Interviewer: How does a binder grip a surface where exposed hydrophobic side chains sit among charged ones? That is the problem on this HMA domain-containing protein from Bacteroidota.

The target sequence is: MKRLLIFSGIILSSIGAFAQSNDIATIKDTVDGNCEMCKKRIEEAAFIKGVKRAEWNVDTHVLTVIYRPSKTDETSILQHVAKAGHSSPKVMATEADYKKLPECCQYKTNSCSH

The starting 75-residue minibinder is: SEEIMREFREFMNEVLADIIRRRIERRKRELGAEELSEEDLREVYEDIFYENQDIIFKEMERRGIPREAVYEIFQ

Folding the sequences together gives this model.
Amino acid sequence: MKRLLIFSGIILSSIGAFAQSNDIATIKDTVDGNCEMCKKRIEEAAFIKGVKRAEWNVDTHVLTVIYRPSKTDETSILQHVAKAGHSSPKVMATEADYKKLPECCQYKTNSCSH
Amino acid sequence: SEEIMREFREFMNEVLADIIRRRIERRKRELGAEELSEEDLREVYEDIFYENQDIIFKEMERRGIPREAVYEIFQ
């Protein structure tokens, strides 16, 4: 009976090691933009403390962010993107911030195509 | 890896020497430590990177360092 208690302690230690991996989450949201310059701006703006990776797809307009939920959240990330002038359904850029975008990045008018 | 981390910290020290030095000394005082642990040092560099991204990414671009290199740093 006494010797059987040893293996229970070992199992608990192993389970504790796996809990560390739960501080990773992924978001995928649409972010307005039209070109590779937008891609650079959006990704840099999204890369706030707690973000491990940010990729915006020019063709689909989907922003994929891998982040640590203990350090940040989706709203904070999208607020920084919106402050850079790029709206998402959850967080709209102000007109003032949008108008600060380079002319070719003003996606409401498709300036890059003309 | 450890070598990529070391090279990135050397790069950051060249770009933001005074900011980094002051932050490390402040952190040492907060913890009452003569030296920061690797974990604490990593946090200092991460905080400064995120606070000064525009400057750091500009300097990386000037030196031909791809932006994706930071993905190896911030796991």
């Amino acid at each position: 009976m006494k010797r059987l208690l040893i293996f229970s302690g070992i199992i608990l230690s192993s389970i504790g090691a796996f809990a560390q991996s739960n501080d990773i989450a992924t978001i995928k949201d649409t972010v307005d933009g039209n070109c590779e310059m937008c891609k650079k701006r959006i990704e840099e703006a999204a890369f706030i403390k707690g973000v491990k990776r940010a990729e915006w797809n020019v063709d689909t307009h989907v922003l994929t962010v891998i982040y640590r939920p203990s350090k940040t959240d989706e709203t904070s990330i999208l607020q920084h993107v919106a402050k850079a002038g790029h709206s998402s359904p959850k967080v709209m850029a102000t007109e003032a911030d949008y108008k600060k975008l380079p002319e070719c990045c003003q996606y409401k008018t498709n300036s890059c195509s003309h | 890896s450890e070598e990529i981390m070391r090279e990135f910290r050397e790069f950051m020290n060249e770009v933001l020497a005074d900011i980094i030095r002051r932050r490390i000394e402040r952190r040492k005082r907060e913890l009452g430590a003569e030296e920061l642990s690797e974990e604490d040092l990593r946090e200092v560099y991460e905080d400064i990177f995120y606070e000064n991204q525009d400057i750091i990414f500009k300097e990386m671009e000037r030196r031909g360092i791809p932006r994706e290199a930071v993905y190896e740093i911030f796991q």

Designer: The structures are computed, so every effect on binding is a prediction too. Initially, binder F49, Y50, V70, Y71 and F74 gather around target F47, while binder D47, E61 and R67 form salt bridges.

Interviewer: Take I to P at position 4 with R to F at position 67. Stronger, weaker or unchanged?

Designer: Much stronger, by prediction, and this becomes the baseline. Position 67, in helix 4, trades salt bridges with target E43 and E44 for packing against both and F47. Covering that nonpolar surface plausibly outweighs exposed charge pairs. Position 4 makes no lasting contact, though the mutations arrive together.

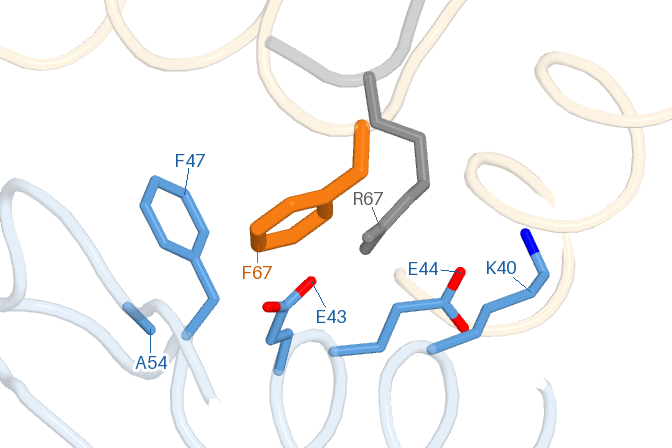
R to F at position 67 near target E43, E44 and F47, with the old side chain gray, the new orange and the target blue. In every panel, a dashed line is a polar contact in that particular model; the description keeps to bonds found in a majority of the models.

Interviewer: Judge Q to K at position 53. Does binding drop?

Designer: No, predicted binding climbs, giving a new baseline. In helix 3, glutamine hydrogen-bonds to the backbone of target F47; lysine also reaches those of E44 and A45. Its positive charge probably suits the carbonyls at this target helix's end.

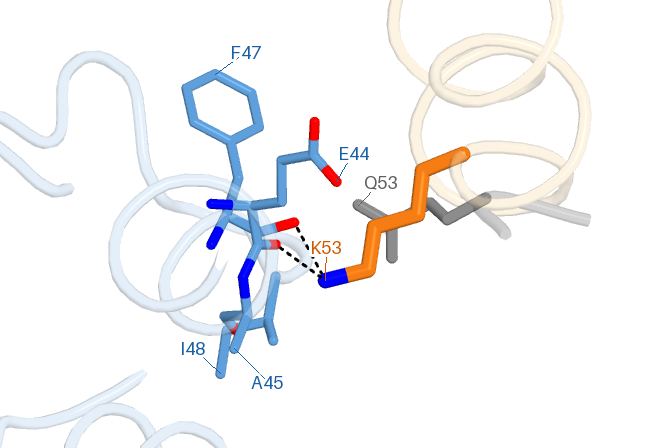
Q to K at position 53 near target E44, A45 and F47.

Interviewer: Does F to Y at position 57 with F to R at position 67 weaken the interaction?

Designer: Yes, sharply, in the prediction. Tyrosine still rests on target E44, but arginine exchanges F47 packing for an E43 salt bridge, and the binder shifts. Either mutation could be responsible.

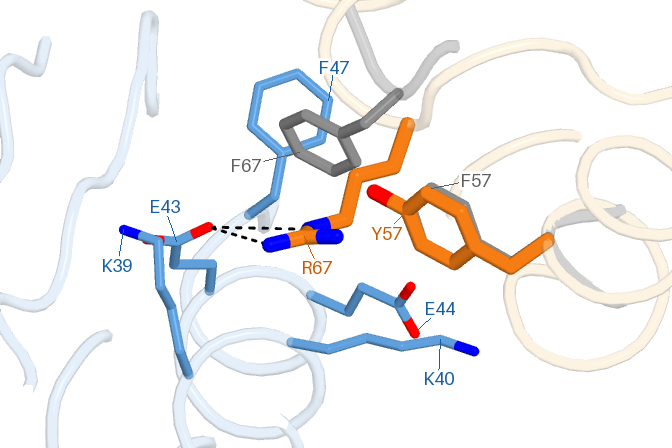
F to Y at position 57 and F to R at position 67 near target E43 and E44, old binder overlaid on the new pose.

Interviewer: Is Y to R at position 71 with F to M at position 74 better or worse?

Designer: A far worse predicted binder. Arginine loses tyrosine's hydrogen bond to the target's A54 backbone and sits beside target R53, where repulsion is likely. Methionine only grazes target F47, which phenylalanine covers.

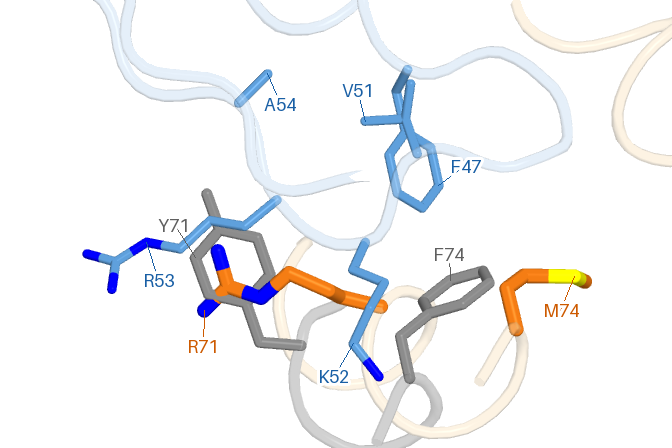
Y to R at position 71 and F to M at position 74 near target F47, R53 and A54.

Interviewer: Does Y to H at position 50 with F to L at position 67 undermine the baseline?

Designer: No, it is predicted to keep pace, so the baseline stays. Histidine retains packing on target F47, I48 and K49, hydrogen-bonding to F47's backbone instead of G50's and V51's. Leucine keeps phenylalanine's partners, suggesting position 67 needs no ring.

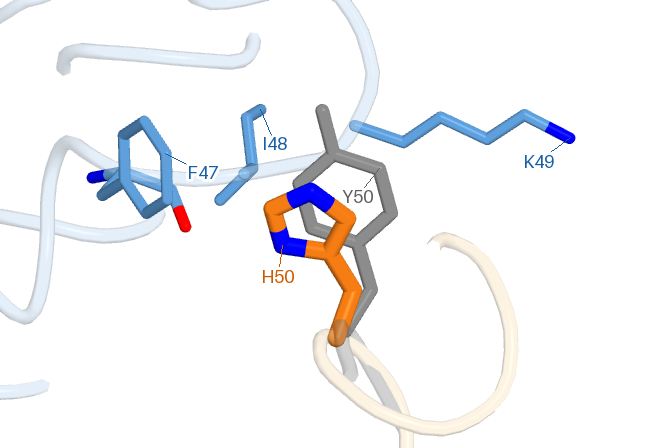
Y to H at position 50 near target F47, I48 and K49, old binder overlaid on the new pose.

Interviewer: Pick a word for E to S at position 2: stronger or weaker?

Designer: Neither; predicted binding is about equal, and we keep the baseline. Neither residue holds a target contact. Binder Y50's hydrogen bonds disappear, hinting that they are dispensable.

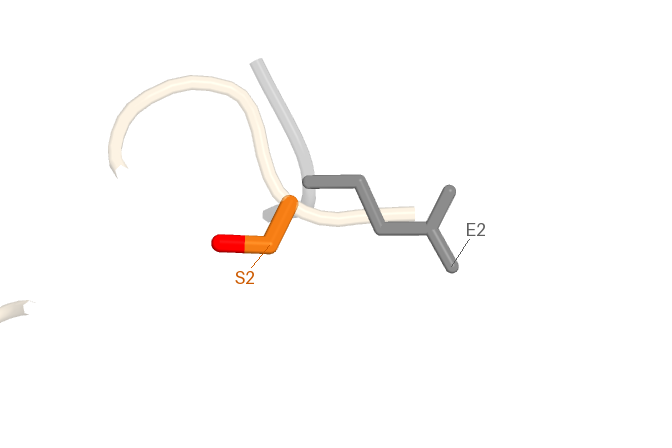
E to S at position 2, old binder overlaid on the new pose, with no target residue nearby.

Interviewer: Sort F to Y at position 57 with F to L at position 74: stronger, weaker or unchanged?

Designer: Much weaker, as modelled. The positions still touch target E44 and F47 respectively, but the binder moves and picks up contacts with target I6 and F7. The local contacts don't explain the loss.

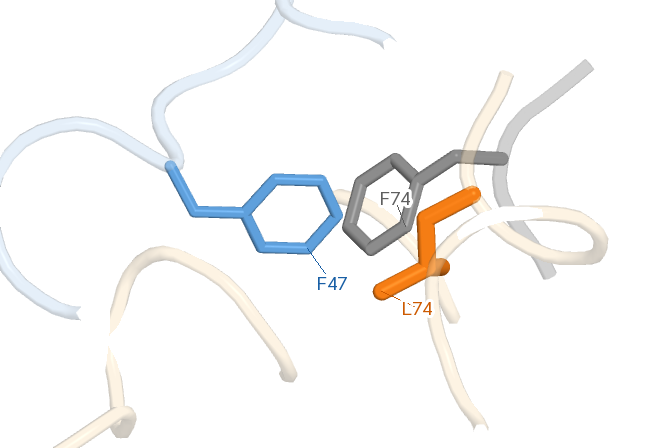
F to L at position 74 near target F47, old binder overlaid on the new pose.

Interviewer: Does binding drop with Y to W at position 71?

Designer: No, predicted binding holds steady, and the baseline stands. Tryptophan gives up the hydrogen bond to target A54 but lies against R53 and E55. A broad ring may compensate for that bond.

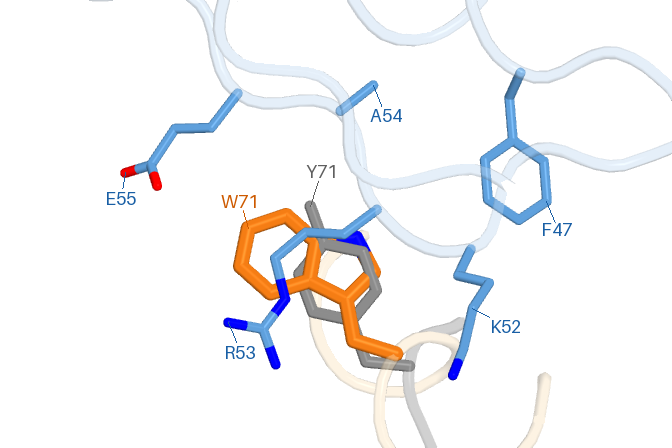
Y to W at position 71 near target R53, A54 and E55.

Interviewer: Does F to K at position 57 weaken the interaction?

Designer: Yes, severely in the prediction, despite a new salt bridge to target E44. The binder shifts, and its F67 leaves target E43. Phenylalanine's flat face apparently seats helix 3 better than a flexible, charged chain.

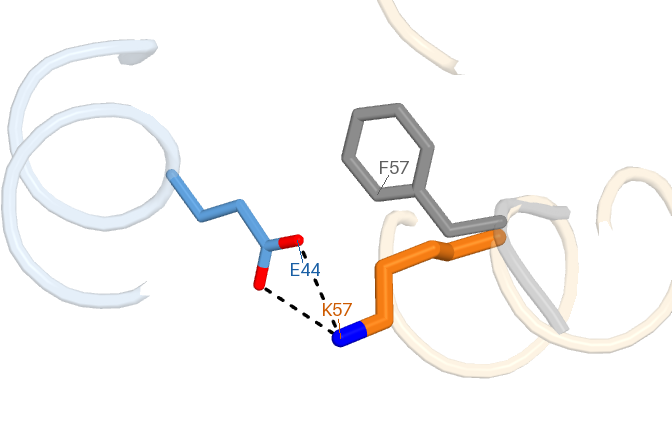
F to K at position 57 near target E44, old binder overlaid on the new pose.

Interviewer: Better or worse: F to L at position 57 with V to L at position 70?

Designer: Worse, by prediction. The leucines keep their respective partners, target E44 and F47, but the binder moves and its K53 loses some contacts. Leucine may fit position 57 poorly, though this pair cannot establish that.

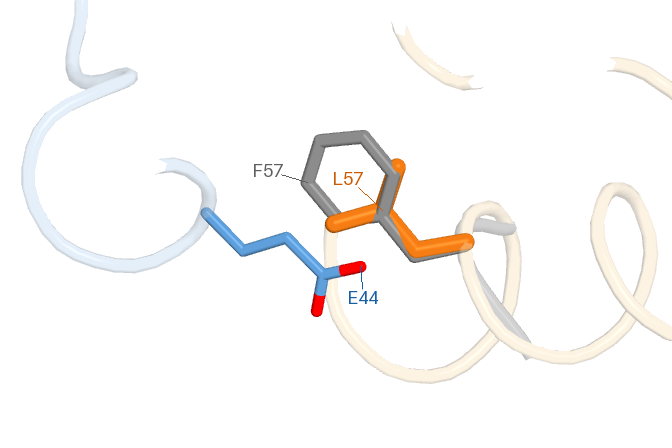
F to L at position 57 near target E44, old binder overlaid on the new pose.

Interviewer: Does K to Q at position 53 with F to R at position 67 undermine the baseline?

Designer: Yes, predicted binding falls steeply. Glutamine loses the backbone bonds to target E44 and A45, and arginine leaves F47 while bridging to E44. Only binder P4 now differs from the start, suggesting that proline alone offers little.

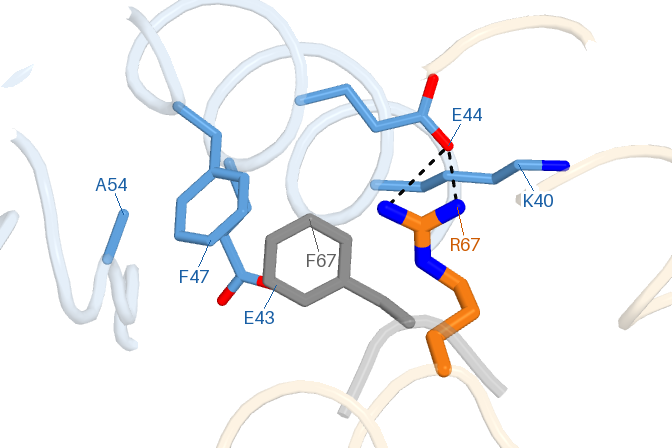
F to R at position 67 near target K40, E44 and F47.

Interviewer: Stronger or weaker: E to M at position 46 with F to I at position 67?

Designer: About equal in the prediction, so neither is kept. Position 46 merely loses a glancing contact with target R68. Isoleucine lets go of target E44 but holds E43 and F47, again suggesting that hydrophobic bulk suffices.

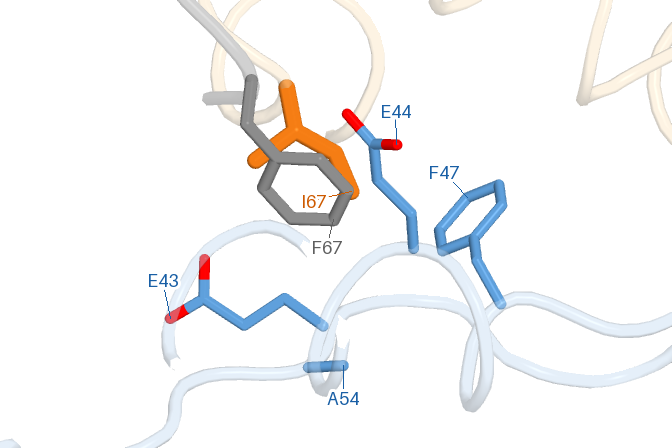
F to I at position 67 near target E43, E44 and F47.

Interviewer: Where does E to S at position 46 with F to P at position 67 fall?

Designer: Among the much weaker predicted binders. Serine just brushes target K49. Proline hardly reaches target E44 and abandons E43 and F47. Its short ring is the likelier cause, and may also disturb helix 4.

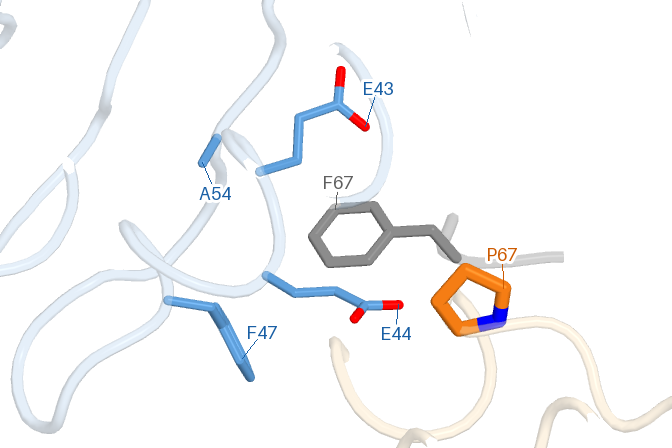
F to P at position 67 near target E43, E44 and F47.

Interviewer: Judge F to W at position 57. Does binding drop?

Designer: Yes, predicted binding drops a long way. Tryptophan touches target F47 as well as E44, but the binder shifts and its K53 loses contacts with target A45 and F47. The larger ring may crowd the site.

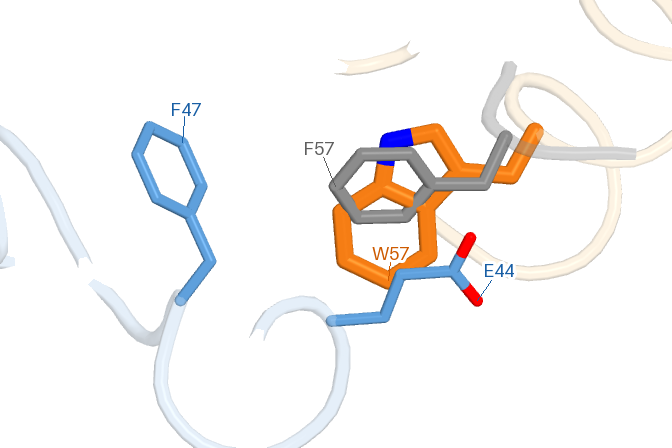
F to W at position 57 near target E44 and F47.

Interviewer: Does Y to F at position 50 with V to L at position 70 weaken the interaction?

Designer: No, it is predicted to tighten, making this the baseline. Phenylalanine sheds tyrosine's hydrogen bonds but keeps its packing on target F47, I48 and K49. Leucine, like valine, meets F47. A snugger nonpolar fit is plausible, but neither mutation earns the credit alone. Leucine's presence here also points to position 57 as the trouble in its earlier pairing.

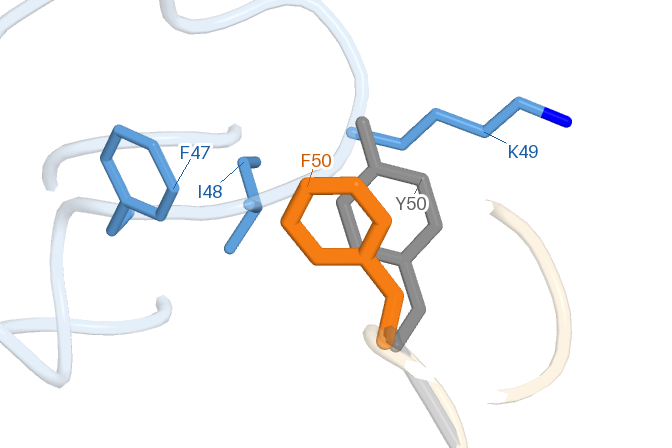
Y to F at position 50 near target F47, I48 and K49, old binder overlaid on the new pose.

Interviewer: Better or worse: D to N at position 47 with E to H at position 72?

Designer: Comparable, as computed, so the baseline remains. Position 47's salt bridge with target K49 becomes a hydrogen bond, suggesting the charge is optional. Position 72 stays clear of the target.

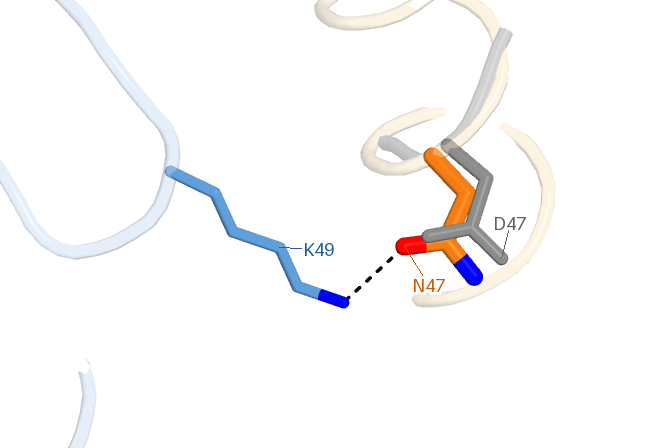
D to N at position 47 near target K49.

Interviewer: Does G to S at position 64 with Y to L at position 71 undermine the baseline?

Designer: Yes, heavily, according to the prediction. Leucine touches target R53 but offers neither a ring nor the hydrogen bond to A54. Position 64 makes no contact, though replacing a loop glycine could strain the binder.

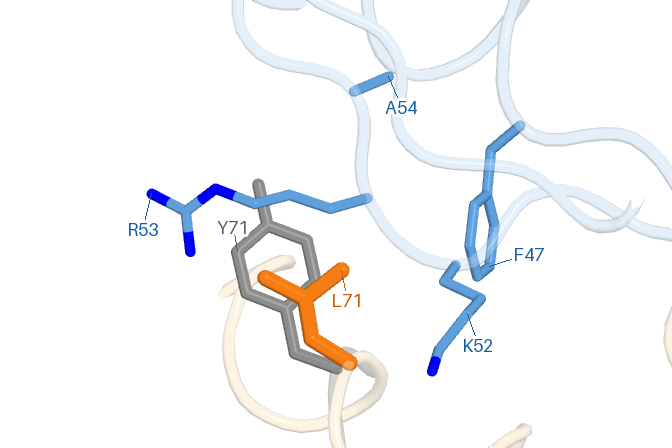
Y to L at position 71 near target R53 and A54.

Interviewer: Stronger or weaker: S to L at position 1 with F to K at position 57?

Designer: Predicted to be far weaker. Position 1 stays off the interface. Lysine again bridges to target E44 while the binder shifts and its F67 leaves target E43, echoing that mutation alone.

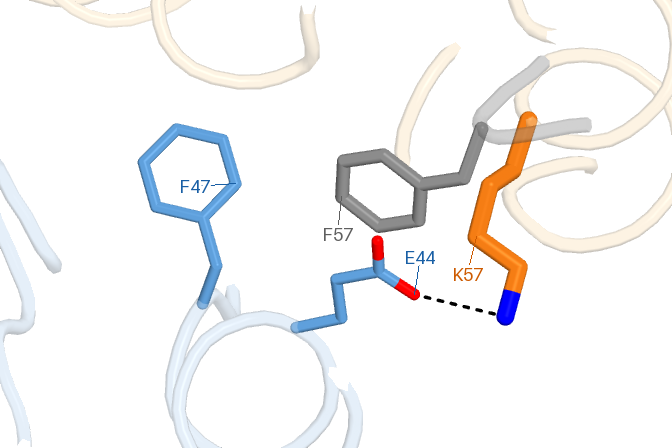
F to K at position 57 near target E44 and F47.

Interviewer: Which design comes out best?

Designer: The one carrying binder P4, F50, K53, F67 and L70, predicted to bind far better than the start.

Its sequence is: SEEPMREFREFMNEVLADIIRRRIERRKRELGAEELSEEDLREVYEDIFFENKDIIFKEMERRGIPFEALYEIFQ

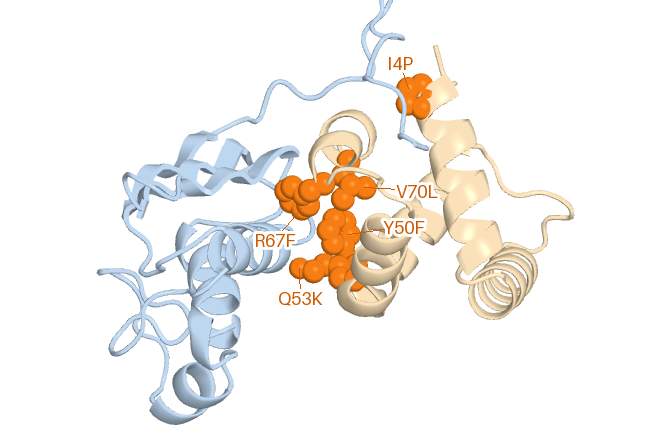
The final complex, target pale blue and binder pale orange, with changed side chains as orange spheres.

Interviewer: What does this target want from a binder?

Designer: The predictions favor a hydrophobic collar around target F47, built from binder F49, F50, F67, L70 and F74. Position 67 seems to accept leucine or isoleucine too. They favor lysine at binder position 53 for the target's backbone, phenylalanine at 57 against target E44, and tyrosine or tryptophan at 71 against target R53. Salt bridges to target K40 and K49 border this patch.

They disfavor every tested replacement of binder F57, and the variants with arginine or proline at 67, arginine or leucine at 71, or methionine or leucine at 74, though these all include a second mutation. Above all, avoid trading well-fitted packing for a salt bridge.